# Fitting a minibinder to an ANTAR domain-containing protein

A methionine on a target helix, approached by two binder helices at once, is the landmark of this site. The target is an ANTAR domain-containing protein from Rhizobium oryziradicis, and the binder has 88 residues. All structures and binding effects here are computed rather than measured, and may be mistaken.

Target sequence: MAMSDNIHLERWALERAHNIMLHEGMSLMNAAQWLDKQQTRKSTQNLRDAIQRSLIDAAMLKKPAAPTDETGNS

Starting binder: LSDFFERVGNFLLRFIRLLRSGRATLESVRELRRELERIIREFEEEAEEAPEEEKEEAEIKKHLLEALKEAIEAFEEILEFVERRRRA

Here is the predicted structure of the unmutated complex.
Amino acid sequence: MAMSDNIHLERWALERAHNIMLHEGMSLMNAAQWLDKQQTRKSTQNLRDAIQRSLIDAAMLKKPAAPTDETGNS
Amino acid sequence: LSDFFERVGNFLLRFIRLLRSGRATLESVRELRRELERIIREFEEEAEEAPEEEKEEAEIKKHLLEALKEAIEAFEEILEFVERRRRA
Repeated sequence: MAMSDNIHLERWALERAHNIMLHEGMSLMNAAQWLDKQQTRKSTQNLRDAIQRSLIDAAMLKKPAAPTDETGNS
Repeated sequence: LSDFFERVGNFLLRFIRLLRSGRATLESVRELRRELERIIREFEEEAEEAPEEEKEEAEIKKHLLEALKEAIEAFEEILEFVERRRRA
């Protein structure tokens, strides 16, 4: 149903963003705190790449086929 | 800016906590974006007057802030796209 799909899509986006910021954002913060110029540039690129993939995934909106049977929905 | 990394760290933790809560709204994300833009403006004013020895640190801080700004803006776009699809 449309309501259920919207909740899953919104949750997907929030969980994806949370994981990106937790891993790539914190790595970038650490590199910058250590004043490591090379690592800061690498972490910035990693963060941009992760965000770009999320934007592409959102624009395509391919439905995940696997979890349609409420198995993880309790 | 003596507490620059503490202030940016607090911003990042607030952002992560908001995303984790599952209750992020466009309004709450915009408030965080405005806070980050304020930090950026204050930083840019200080970076213009930075002594030569601190210019490399200022560039690293600038990269950090720009990357965080791009991240929050991109996430805002994702949320706007999700909401528009809900209405369509």

That methionine is the target's Met29, contacted by binder helices 1 and 3. Every mutation is in the binder, and each mutant is built on and compared with the template, the best design so far.

## The methionine-rich face

Does H63Y+L64R weaken or strengthen the predicted association with the target?

Result: It weakens it greatly. Binder His63 only grazes the target, while Leu64 rests against target Leu28, Met29 and Ala32. The mutant has no reliable pose, plausibly because arginine brings a charge into that nonpolar patch, though the tyrosine may contribute.

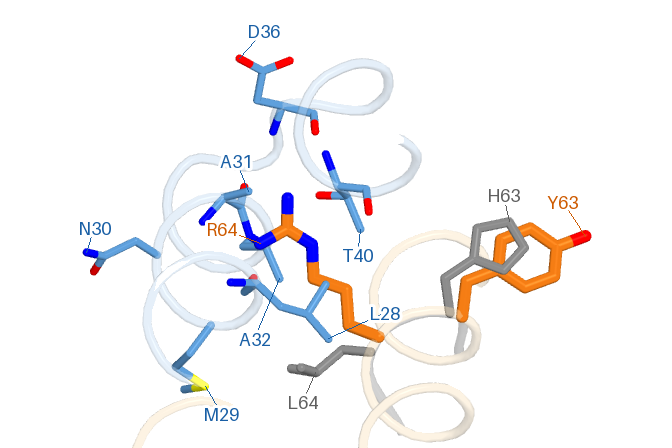
H63Y+L64R overlaid on the template's pose near target Leu28, Met29 and Ala32, with old side chains gray, new ones orange and target residues blue. Only one of the repeated predictions is pictured each time, with dashes for its possible hydrogen bonds; some don't hold up in repeat predictions, and the text doesn't count them.

Could I16F+R20H boost affinity for the target?

Result: No, predicted binding falls sharply. In the template, binder Ile16 meets target Met21 and Met26, and Arg20 lies against target His18. The new rings may fit poorly, but without a dependable pose neither can be singled out.

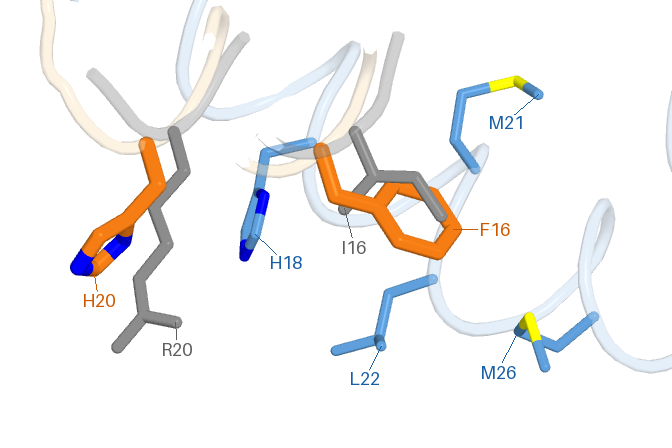
I16F+R20H beside target His18, Met21, Leu22 and Met26.

Does G9R+E57D represent an improvement in binding?

Result: Yes, a predicted improvement. Binder Gly9 hardly reaches target Met29, whereas arginine lies along it and hydrogen-bonds to target Gln33. Binder Asp57 keeps the glutamate's contact with target Leu35. Arginine's nonpolar stem and polar tip offer the likelier explanation, and both mutations enter the template.

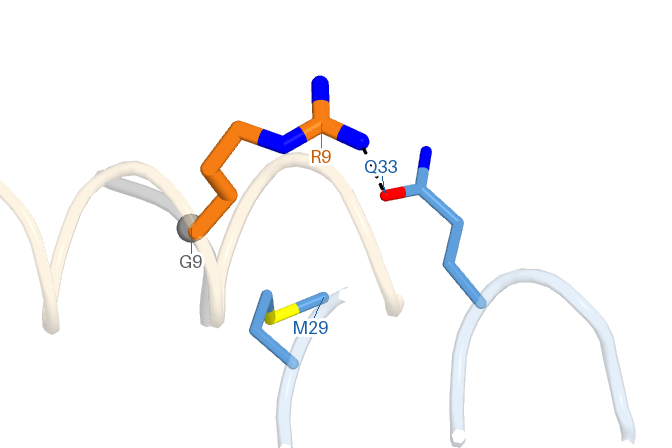
G9R beside target Met29 and Gln33.

How does I16M+L19V rate as a modification?

Result: Most likely very harmful, by prediction. Binder Met16 keeps the isoleucine's contacts and adds target His18. The shorter Val19 retains His18 but trades target Ala17 and Met21 for Leu14, and contacts shift elsewhere too. Leucine's reach may matter, as may isoleucine's firmer shape.

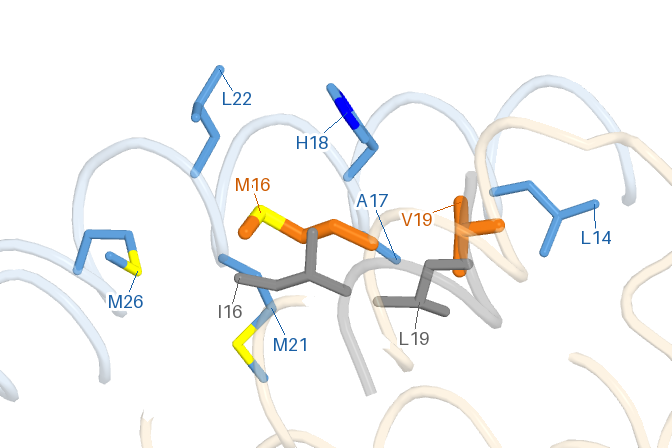
I16M+L19V among target Leu14, Ala17, His18, Met21, Leu22 and Met26.

## Along helix 3

Suppose A67Y+F81Q were present. Would the binder become poorer?

Result: Yes, it is predicted to be poorer. Binder Tyr67 keeps alanine's contact with target Thr44 and hydrogen-bonds to target Arg48, but binder Glu70 loses its salt bridge to that arginine. Binder Gln81 also gives up phenylalanine's packing against target Lys62. The new bond apparently cannot repay these losses.

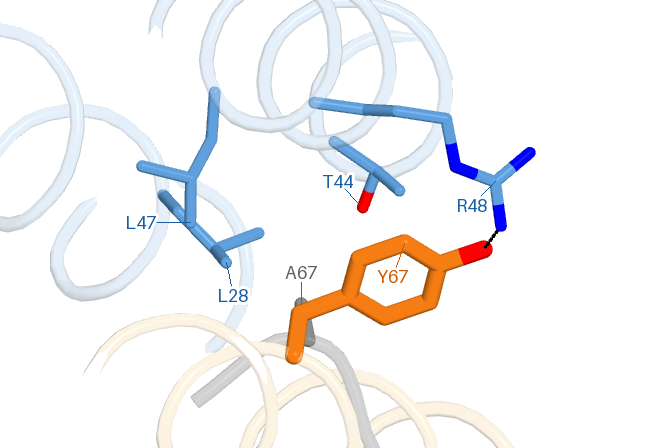
A67Y near target Thr44 and Arg48.

Does R20K+I78M damage the interface?

Result: No, predicted binding holds level. Binder Lys20 lies against target His18 as arginine does, and Met78 keeps target Leu55 while adding Ala13. Both preserve the general chemistry, and the extra contact brings no evident gain, so the template stays.

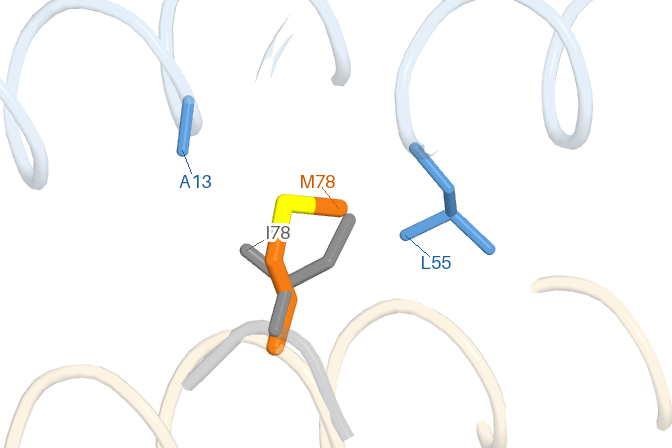
I78M beside target Ala13 and Leu55.

Does F5D+L64Q strengthen or weaken the association?

Result: It weakens it severely in the model. Binder Phe5 covers target Met29, Ala32, Gln33 and Leu35, adjoining the patch under binder Leu64. With both made polar, no trustworthy pose emerges, suggesting that this surface needs nonpolar cover.

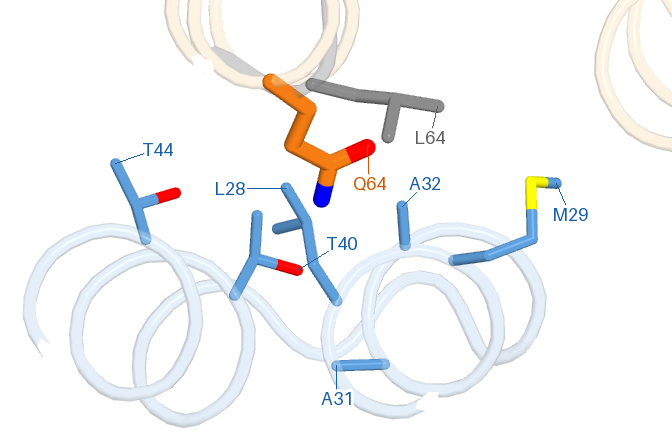
L64Q overlaid on the template's pose near target Leu28, Met29 and Ala32.

Could L64M+V82I raise affinity?

Result: No, it is expected to stay level. Binder Met64 touches target Leu28, Met29 and Ala32 just as leucine does, so a flexible nonpolar substitute seems acceptable. Binder Ile82 adds target Leu9 to valine's contact with Glu10, while some contacts elsewhere lapse. Neither mutation is adopted here.

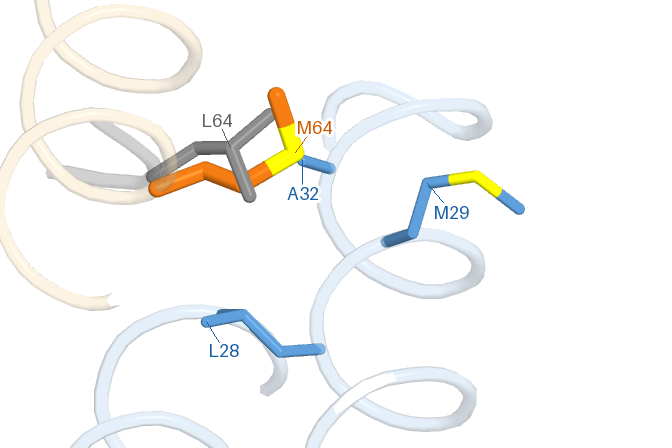
L64M against target Leu28, Met29 and Ala32.

## Helix 1 near target Met26 and Met29

Is R9F+D57E an improvement?

Result: No, a predicted regression. Binder Phe9 covers target Met26 and Met29 but cannot form arginine's hydrogen bond to target Gln33. Binder residue 57 still touches target Leu35. Nonpolar contact seems an inadequate replacement for the bond, although the return to glutamate could also count.

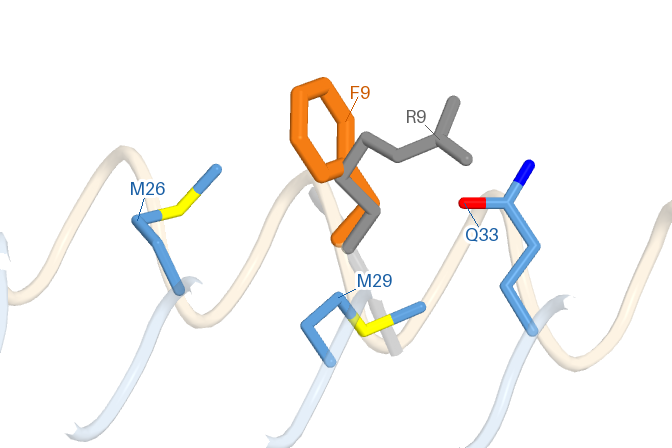
R9F near target Met26, Met29 and Gln33.

How should R9S+I16L be rated?

Result: Probably harmful to modelled binding. Binder Ser9 scarcely reaches target Met29 and loses the bond to Gln33. Binder Leu16 retains target Met21, Leu22 and Met26 and adds His18. The contacts point toward the loss of arginine, without clearing the leucine.

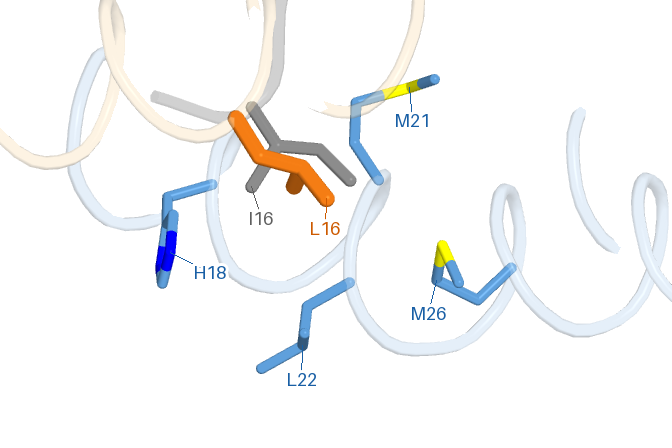
I16L among target His18, Met21, Leu22 and Met26.

## Around target Leu14, Ala17 and His18

With F75L+V82I, would the binder be poorer?

Result: No, it is predicted to be better. Binder Leu75 keeps target Ala17 but gives up phenylalanine's contact with Met21, and Ile82 again adds target Leu9. Binder Ala74 gains target Leu55, while Arg86 loses its salt bridge to target Glu10. Since V82I also appears in a level mutant, the smaller residue at 75 may be easing the fit, though neither is tested alone. Both join the template.

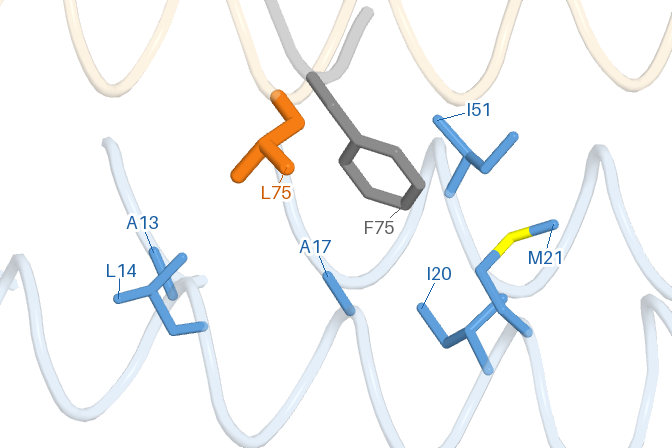
F75L near target Leu14, Ala17 and Met21.

Does L19I+A24D harm the interface?

Result: Yes, predicted binding suffers. Binder Ile19 keeps target Ala17 and His18 but, like valine, exchanges Met21 for Leu14. In the binder's loop, Asp24 loses alanine's contact with target Leu14. Both early branching at 19 and a charge beside leucine are plausible costs.

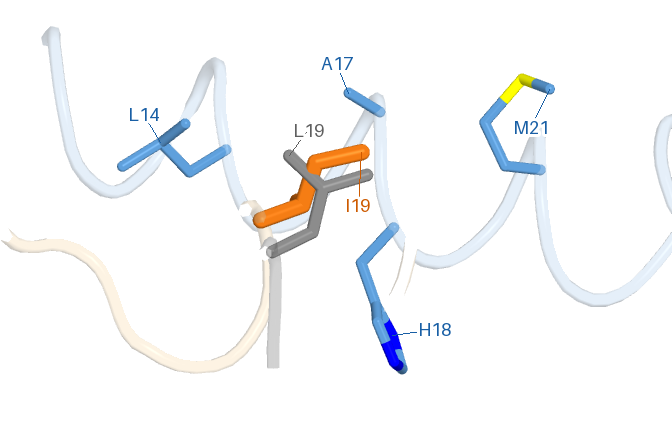
L19I among target Leu14, Ala17, His18 and Met21.

Does V8L+R20K weaken or strengthen the association?

Result: It weakens it, as computed. Binder Leu8, though larger than valine, only brushes target Met29, while Lys20 preserves the contact with target His18. R20K also occurs in a level mutant, so suspicion leans toward the leucine.

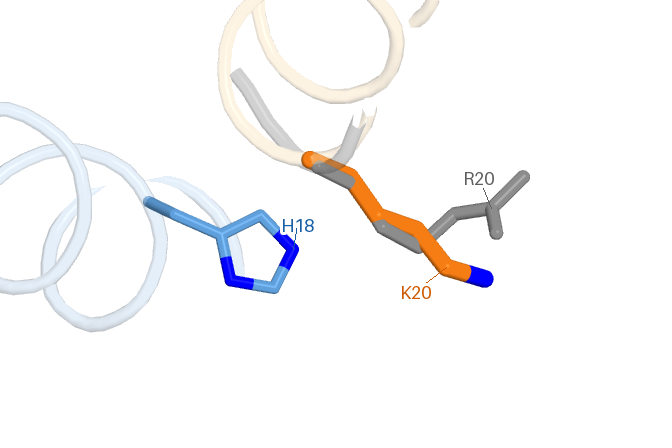
R20K beside target His18.

## The middle of helix 3 and its neighbours

Could A67P+A71G boost affinity?

Result: Yes, a boost is predicted. Binder Pro67 settles against target Leu28, Thr44 and Leu47, which alanine only skims in the template, while Gly71 largely surrenders alanine's contact with target Met21. Binder His63 gains a backbone hydrogen bond with target Thr44, and Leu75 reaches target Ala13 and Leu14. Proline and glycine usually destabilize helices, but here they may let helix 3 seat more closely. Both are carried forward.

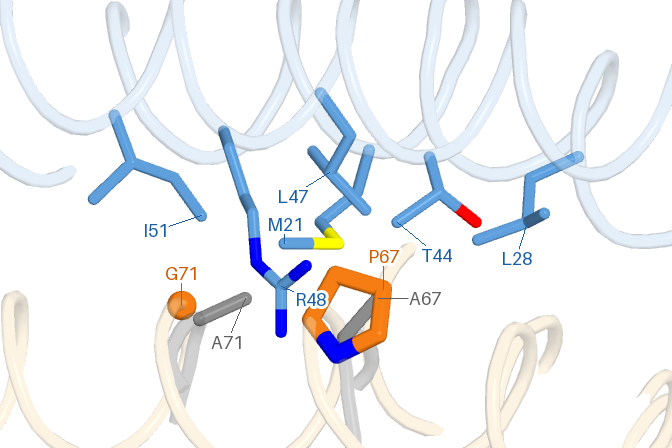
A67P+A71G near target Met21, Leu28, Thr44, Leu47 and Ile51.

Does L64F+R86K improve binding?

Result: No, a large predicted regression. Binder Phe64 touches the same target residues as leucine, yet neighbouring His63 loses target Arg41 and Thr44, hinting that the ring is too bulky. Binder Lys86 also lacks the salt bridge to target Glu10, which Arg86 makes again in the current template. Either change could be responsible.

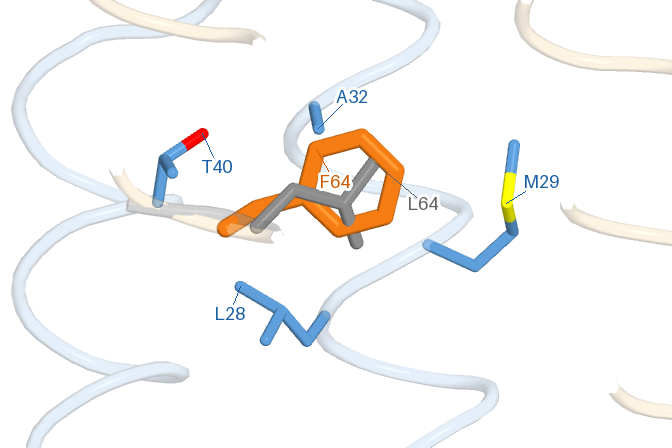
L64F against target Leu28, Met29, Ala32 and Thr40.

How does I16H+I60L rate?

Result: Most likely very harmful, according to the model. In the template, binder Ile16 meets target Met21, Leu22 and Met26, and Ile60 meets target Ala32, Leu35 and Lys37. The mutant finds no convincing pose. A polar ring among methionines is the more obvious mismatch, but the altered branching at 60 may matter too.

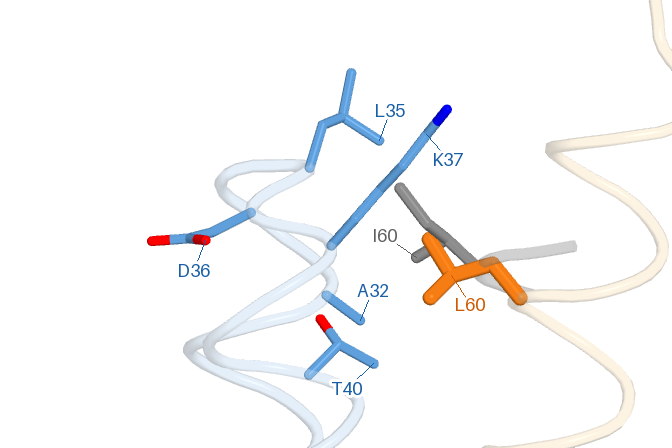
I60L near target Ala32, Leu35 and Lys37.

## The whole interface

The best design carries G9R+E57D+A67P+A71G+F75L+V82I. It is predicted to bind far better than the start, with a confidently modelled interface.

Final binder: LSDFFERVRNFLLRFIRLLRSGRATLESVRELRRELERIIREFEEEAEEAPEEEKEDAEIKKHLLEPLKEGIEALEEILEFIERRRRA

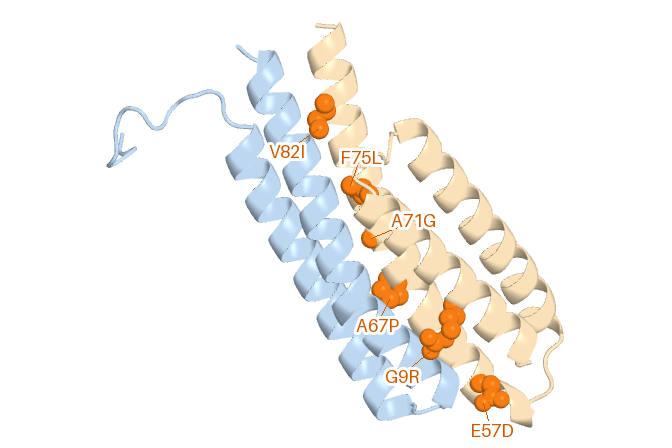
The final complex, with the target pale blue, the binder pale orange and side chains that differ from the start as orange spheres.

The predictions favor nonpolar cover for the target's Met21, Met26, Leu28, Met29 and Ala32, supplied by binder Phe5, Val8, Leu12, Ile16, Ile60 and Leu64. Methionine appears tolerable at 64. Binder position 19 seems best as leucine, and position 9 as arginine, which finally bonds to target Asn30 and Gln33. Along helix 3, the models favor compact Pro67 with Gly71, and aliphatic Leu75 with Ile82. Around the edge, binder Glu56, Glu59, Glu66 and Glu70 pair with target Lys37, Arg41 and Arg48, while binder Arg86 pairs with target Glu10.

The predictions disfavor polar residues at binder positions 5 and 64, rings at 16, 64 and 67, early branching at 19, and losing Arg9. Because the mutations come in pairs, these preferences for individual positions remain inferences.